A binder for this site on a PRC-barrel domain-containing protein from Deinococcus faced a problem of mixed chemistry. Acidic and basic side chains lay beside aliphatic and aromatic ones, and covering a greasy patch can also strip water from the charges next to it. Edits to a nanobody were tried in turn, with each mutant made from and compared with the best design so far, the incumbent. All structures were computer models, and all effects on binding were predicted from them rather than measured.

Target sequence: MTQHDDNSPDLLEKLGDSNMMLSDPSDDVRGRKVVDTHGEMLGHVSALFIDKQGRKVRFLQVGAGGFLGLGEREFLVPIEDVSSTTRAEVHINHSRDHVIAAPPFDPELTTKYDREFFDPYYGYYGLAPYWAGRY

Starting nanobody, numbered sequentially along the chain: QVQLQESGGGLVQPGGSLRLSCAASGSGVRIDAMGWYRQAPGKQREQVATIASSGVTYYADSVKGRFTISRDNAKNTVYLQMNSLKPEDTAVYYCNAPWFTDDGRLRESWGQGTQVTVSS

This is the structural model for those sequences.
């Protein structure tokens, strides 16, 4: 017998789109410079996608060319790719070219941030999805 | 500035093959990735395949197993080998290259496009 205890798809939500707050406020890295594994700048954290159940960050949205928070392209980076953070910077475990070549993301065209939307990113980064249990 | 020139499009029967080429030229910029997009009449432009300077690739699901992207970094040229072509692959194919300016801005260059037509 299959039990159904989920009333909706397991959606991620942008921090700030509702009253939801992070379980650890120090995880709010919005605005910080994103630096790749070679020390090169990719852009700035323009948004955070959070897991409603745990109120944890699952993806960074990174705006490339990030001037005053504006970028010409947006990219998604899973939180598992973050190696360290400082007050000014977020360091990731892949090169800038790896992030730029990832599955396309257009926030103007994306209407639903569900499991099907994020699955290709986990595949691309070689990671198990957070909904699969362990990370 | 980065300029892109595509070649290799044409008319082919279903099941056939084509190879597209895109050469990038421009003064002094590093090209971090190159890729192919396509646009069929009445549809939005969609990503087909991307390759990073490191060699890592991404393919749209609709072309996985049939198309192969490759890159010659010495020539700043990307290739798209298209096998087992289907009528739904009919589109204008555009080369794309994102690149960073010296002041850290991301720019994108696009080719003029090359027509691929798959019909019996």
């Amino acid at each position: 017998m299959t039990q159904h205890d989920d009333n909706s798809p397991d959606l991620l939500e942008k921090l700030g789109d509702s009253n939801m707050m992070l379980s650890d406020p120090s995880d709010d890295v919005r605005g910080r410079k994103v630096v790749d594994t070679h020390g090169e700048m990719l852009g700035h954290v323009s948004a955070l996608f959070i897991d409603k159940q745990g109120r944890k960050v699952r993806f960074l949205q990174v705006g490339a060319g990030g001037f005053l928070g504006l970028g010409e392209r947006e990219f998604l980076v899973p939180i598992e790719d973050v190696s360290s953070t400082t007050r000014a910077e977020v360091h990731i475990n892949h090169s800038r070219d790896h992030v730029i070549a990832a599955p396309p993301f257009d926030p103007e065209l994306t209407t639903k941030y569900d499991r099907e939307f994020f699955d290709p990113y986990y595949g691309y980064y070689g990671l198990a999805p957070y909904w699969a249990g362990r990370y | 500035q980065v300029q892109l020139q595509e070649s290799g499009g044409g008319l082919v029967q279903p099941g056939g093959s084509l190879r597209l080429s895109c050469a990038a030229s421009g003064s002094g910029v590093r090209i971090d990735a190159m890729g192919w997009y396509r646009q069929a009449p009445g549809k939005q432009r969609e990503q087909v395949a991307t390759i990073a300077s490191s060699g890592v690739t991404y393919y749209a699901d609709s072309v996985k197993g049939r198309f192969t992207i490759s890159r010659d970094n010495a020539k700043n040229t990307v290739y798209l080998q298209m096998n087992s072509l289907k009528p739904e692959d009919t589109a204008v194919y555009y080369c794309n290259a994102p690149w960073f300016t010296d002041d850290g801005r991301l720019r994108e260059s696009w080719g003029q496009g090359t027509q691929v037509t798959v019909s019996s």

Per the model, the first mutant, combining Y58H, G104K and L106E, probably lowered affinity sharply. It had no reliable pose. Binder Tyr58 in CDR2 had rested on target Pro103, Pro104 and Tyr124, and Leu106 in CDR3 on target Ala64, Arg73 and Phe75, while binder Gly104 had no lasting partner. A charge beside the target's alanine and phenylalanine may have been costly, but the edits could not be judged separately.

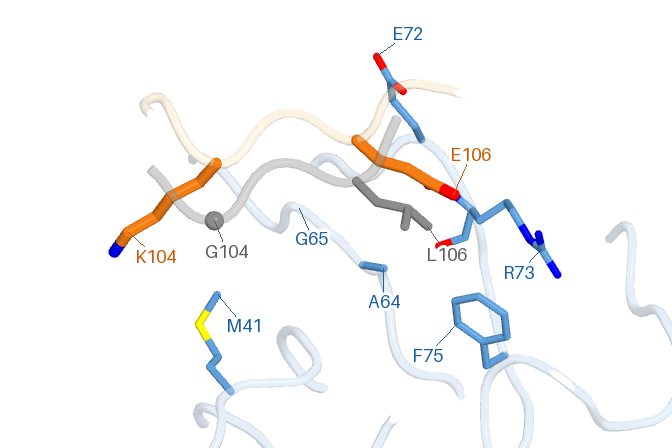
L106E and G104K are overlaid on the earlier pose near target Met41, Ala64, Arg73 and Phe75, with old side chains gray, new ones orange and target residues blue. Each close-up shows one of several predicted models, with close polar atoms joined by dashes; some don't hold up in repeat predictions, and the text doesn't count them.

Incorporating T50E was expected to reduce affinity greatly. Thr50 in CDR2 had lain against target Ala101, and the mutant could not be placed with confidence. An alanine's methyl group offers nothing to a carboxylate, so the longer, charged glutamate was probably a poor fit.

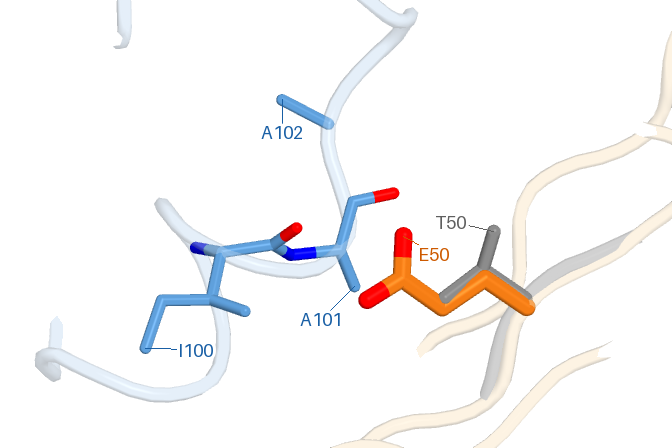
T50E is overlaid on the earlier pose beside target Ile100, Ala101 and Ala102.

In our computational screen, A52V, F100P and E108A together were predicted to weaken binding severely. Binder Ala52 had touched target Asp97, binder Phe100 had covered target Arg96 and Ile100, and binder Glu108 had formed a salt bridge with target Arg73. No dependable pose remained, and the added bulk, the lost ring or the lost charge could each have contributed.

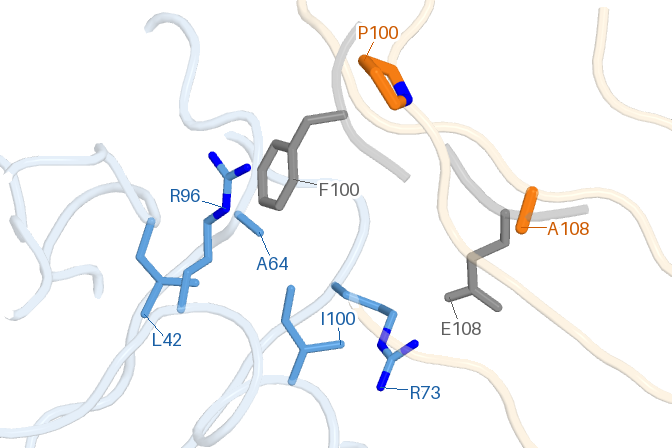
F100P and E108A are overlaid on the earlier pose near target Arg73, Arg96 and Ile100.

The model indicated that A52Y probably lowered affinity by a wide margin. The small CDR2 alanine had fitted against target Asp97, whereas the tyrosine mutant found no settled position. There was plausibly no room for a ring so close to the target's helix.

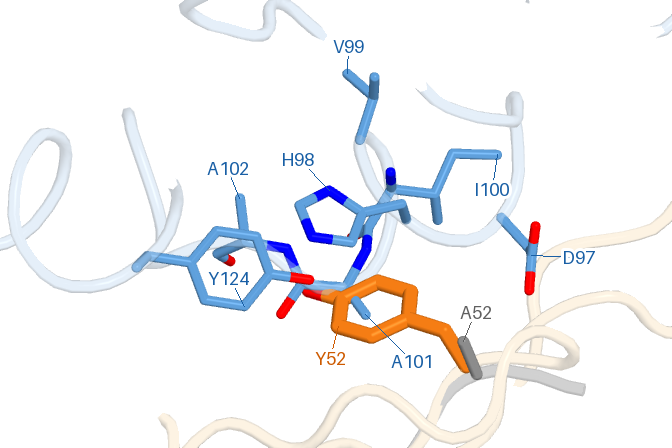
A52Y is overlaid on the earlier pose near target Asp97, His98 and Ala101.

Incorporating G104T was predicted to boost affinity, and this mutant became the incumbent. Where the CDR3 glycine had made no lasting contact, threonine lay against target Met41, and binder Ser53 gained a backbone hydrogen bond to target Asp97. Adding a side chain apparently let the loop use a surface it had left uncovered.

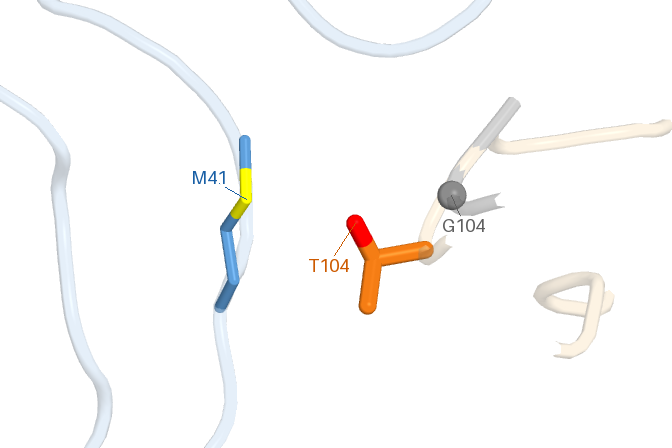
G104T is shown with target Met41.

In the screen, D32N was predicted to weaken binding greatly. Asparagine kept this CDR1 position against target Asp97 but lost the aspartate's salt bridge to target Arg96. Although binder Ala33 gained a backbone hydrogen bond to target Asp97, binder Ser54 lost its hydrogen bonds to that residue and binder Val56 left target His98. Since the two side chains are similar in size, the lost charge and the disturbance of CDR2 were the likely causes.

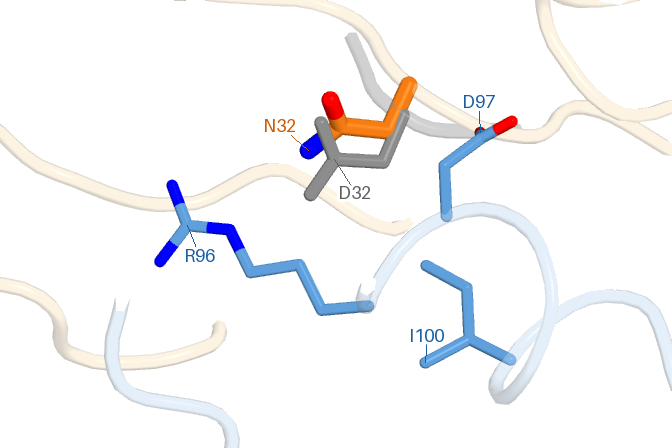
D32N is shown with target Arg96, Asp97 and Ile100.

Per the model, combining I51R, T57L and P98N probably cut affinity steeply, and no convincing pose emerged. Binder Ile51 and Thr57 had only grazed target Ala101 and Tyr124, respectively, while Pro98 in CDR3 had pressed on target Ile100. A polar amide would seem a poor partner for isoleucine, though either CDR2 edit might also have done harm.

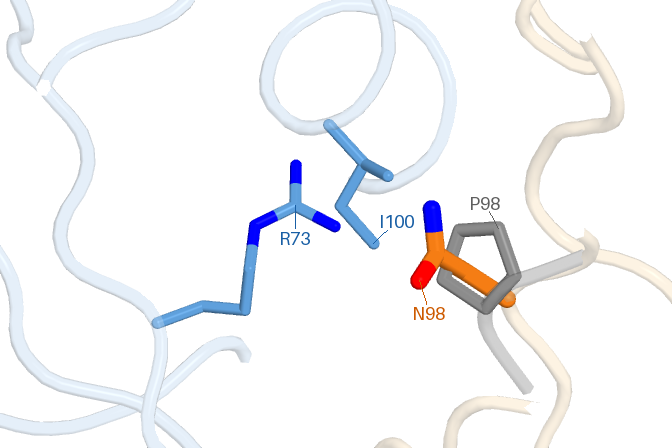
P98N is overlaid on the earlier pose near target Arg73 and Ile100.

Incorporating R30N was expected to reduce affinity. Arg30 in CDR1 had paired with target Glu40 while sitting near the like charge of target Arg96. Asparagine held no steady contact, and binder Ser54 lost a hydrogen bond to target Asp97. These losses seemed to outweigh any relief from repulsion.

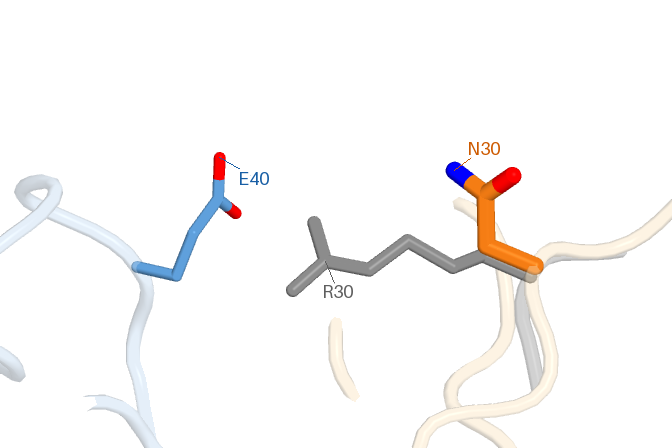
R30N is shown with target Glu40.

Our screen predicted that F100G would weaken binding drastically. The CDR3 phenylalanine had spanned target Leu42, Arg96 and Ile100, and the glycine mutant had no trustworthy pose. Removing the ring probably uncovered this largely nonpolar patch and may also have loosened the loop.

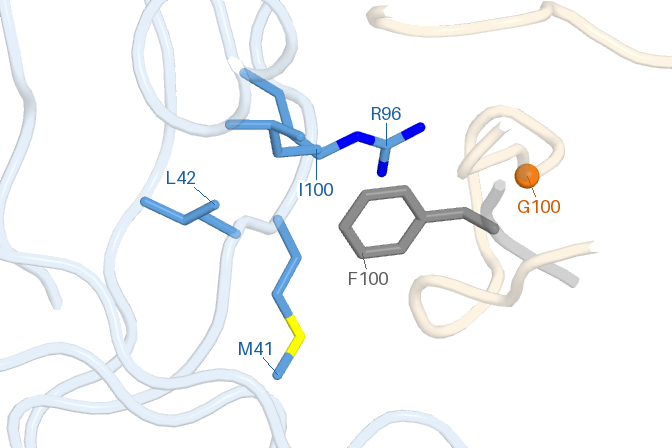
F100G is shown with target Leu42, Arg96 and Ile100.

According to the model, P98M probably boosted affinity, and it joined G104T in the incumbent. Methionine kept the proline's contact with target Ile100, and binder Ala33 and Leu106 picked up contact with that residue too. A longer, flexible side chain may have let the nonpolar groups gather more closely around the isoleucine. The gain came even though binder Arg30 and Asp32 lost their salt bridges, with Arg30 also moving away from the like charge of target Arg96.

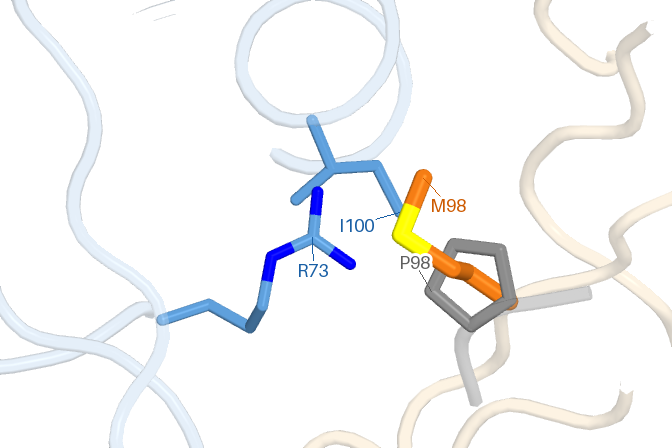
P98M is shown with target Arg73 and Ile100.

Incorporating A33I was predicted to reduce affinity greatly. The CDR1 alanine had touched only target Ile100, while isoleucine also reached target Asp97 and Ala101. Binder Thr50 traded packing on target Ala101 for a hydrogen bond to its backbone, and binder Tyr58 reached target Ala102. However, target Asp97 lost its contact with binder Asp32 and its backbone hydrogen bond from binder Ser53. The extra bulk probably displaced its neighbors, showing how a side chain can touch more of the target yet fit less well.

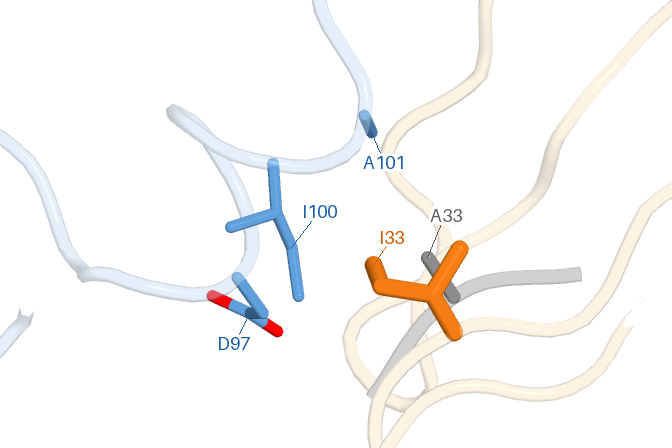
A33I is shown with target Asp97, Ile100 and Ala101.

In our computational screen, V56A, Y58N and T104D together were predicted to strengthen binding, and all three entered the incumbent. Binder Asp104 stayed on target Met41 and added a salt bridge to target Arg96, despite approaching the like charge of target Glu40. In CDR2, Ala56 kept target Tyr124 but gave up target His98, and binder Asn58 kept target Pro103 and Tyr124 but gave up target Pro104. Binder Thr50 gained a hydrogen bond to the backbone of target Ala101. The new salt bridge and a closer fit of the trimmed CDR2 were both plausible causes, but neither was isolated.

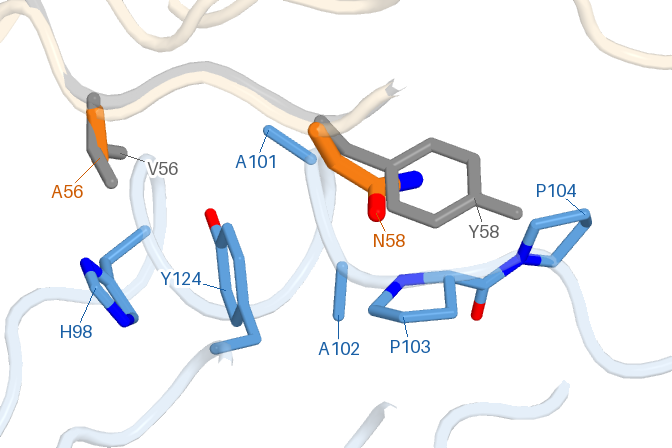
Y58N and V56A are shown with target His98, Pro103, Pro104 and Tyr124.

Per the model, I51T probably did not alter affinity, so the incumbent stayed. Both side chains at this CDR2 position merely brushed target Ala101, which presumably left little to gain or lose.

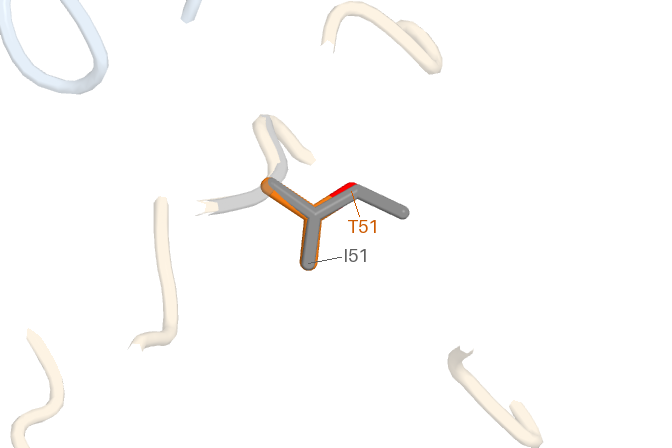
I51T is shown, with no target residue close enough to be drawn.

Incorporating A56S, T101R and L106D was expected to reduce affinity severely, and the mutant lacked a reliable pose. Binder Ala56 had rested on target Tyr124, binder Thr101 had skimmed target Arg96, and binder Leu106 had nestled among target Ala64, Arg73, Phe75 and Ile100. Burying an acid there may have been costly, as suspected for L106E, but neither edit was tested alone, and the new arginine could also have repelled target Arg96.

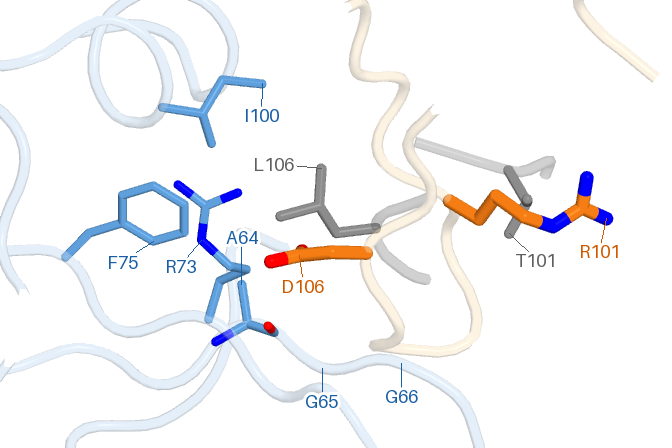
L106D and T101R are overlaid on the earlier pose near target Ala64, Arg73, Phe75 and Ile100.

In the screen, F100P was predicted to weaken binding greatly. Proline still touched target Arg96 but lost the phenylalanine's reach to target Leu42 and Ile100. Binder Leu106 also left target Arg73, and binder Ser54 lost a hydrogen bond to target Asp97. Binder Arg30 and Asp32 recovered their salt bridges, which apparently could not make up for the missing ring.

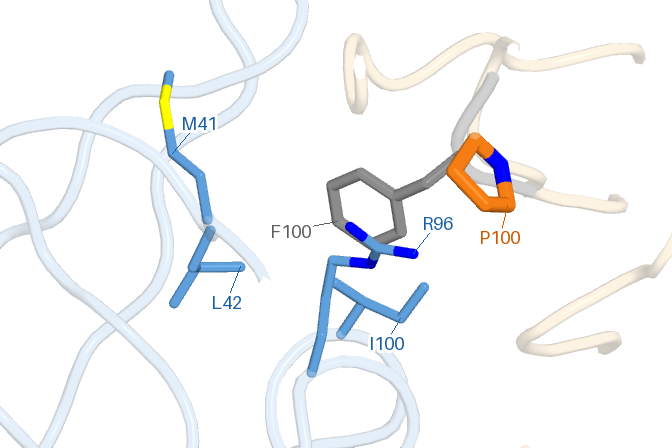
F100P is shown with target Leu42, Arg96 and Ile100.

The model suggested that F100N probably lowered affinity steeply. With an amide replacing the ring that had covered target Leu42, Arg96 and Ile100, no credible pose was found. Glycine, proline and asparagine thus all pointed to a need for a large nonpolar side chain here.

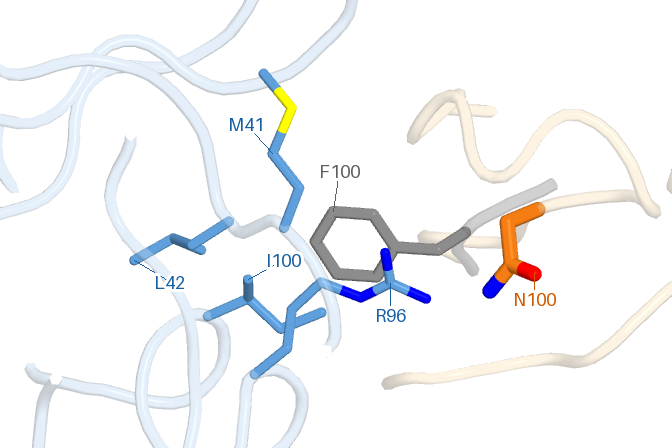
F100N is shown with target Met41, Leu42, Arg96 and Ile100.

Incorporating M98F was expected to leave affinity about the same, and the incumbent kept its methionine. Phenylalanine preserved the contact with target Ile100 and added one with target Arg73, to no evident benefit. Either large hydrophobic side chain seemed able to cover the isoleucine.

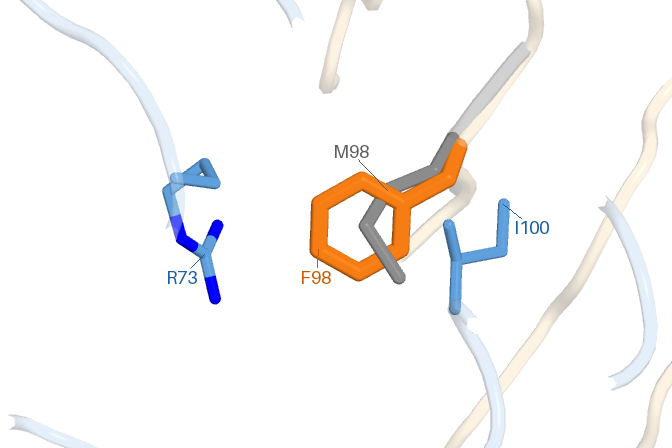
M98F is shown with target Arg73 and Ile100.

The best design overall carried V56A, Y58N, P98M and G104D relative to the start. It had a confidently modelled interface and was predicted to bind far better than the starting nanobody.

Final sequence: QVQLQESGGGLVQPGGSLRLSCAASGSGVRIDAMGWYRQAPGKQREQVATIASSGATNYADSVKGRFTISRDNAKNTVYLQMNSLKPEDTAVYYCNAMWFTDDDRLRESWGQGTQVTVSS

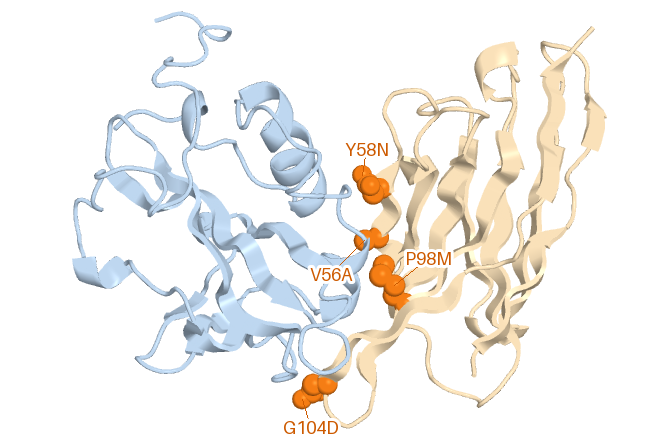
The final complex is shown with the target pale blue, the binder pale orange and the side chains that differ from the start as orange spheres.

The predictions favored a binder that surrounded target Ile100 with hydrophobic CDR3 side chains: methionine or phenylalanine at position 98, phenylalanine at 100 and, on less direct evidence, leucine at 106. Beside this core, they favored small alanines at binder positions 33 and 52, with binder Ser53 and Ser54 hydrogen bonding to target Asp97 and binder Thr50 resting on target Ala101. Binder Ala56, Asn58 and Asp104 were favored as a set, and binder Asp104 and Glu108 met target Arg96 and Arg73 with opposite charge. Binder Arg30 and Asp32 were preferred over asparagine when tested, although their salt bridges were absent from the final model. The changes to avoid in the binder were bulk at 33 or 52, loss of the ring at 100, glutamate at 50 and probably an acid at 106.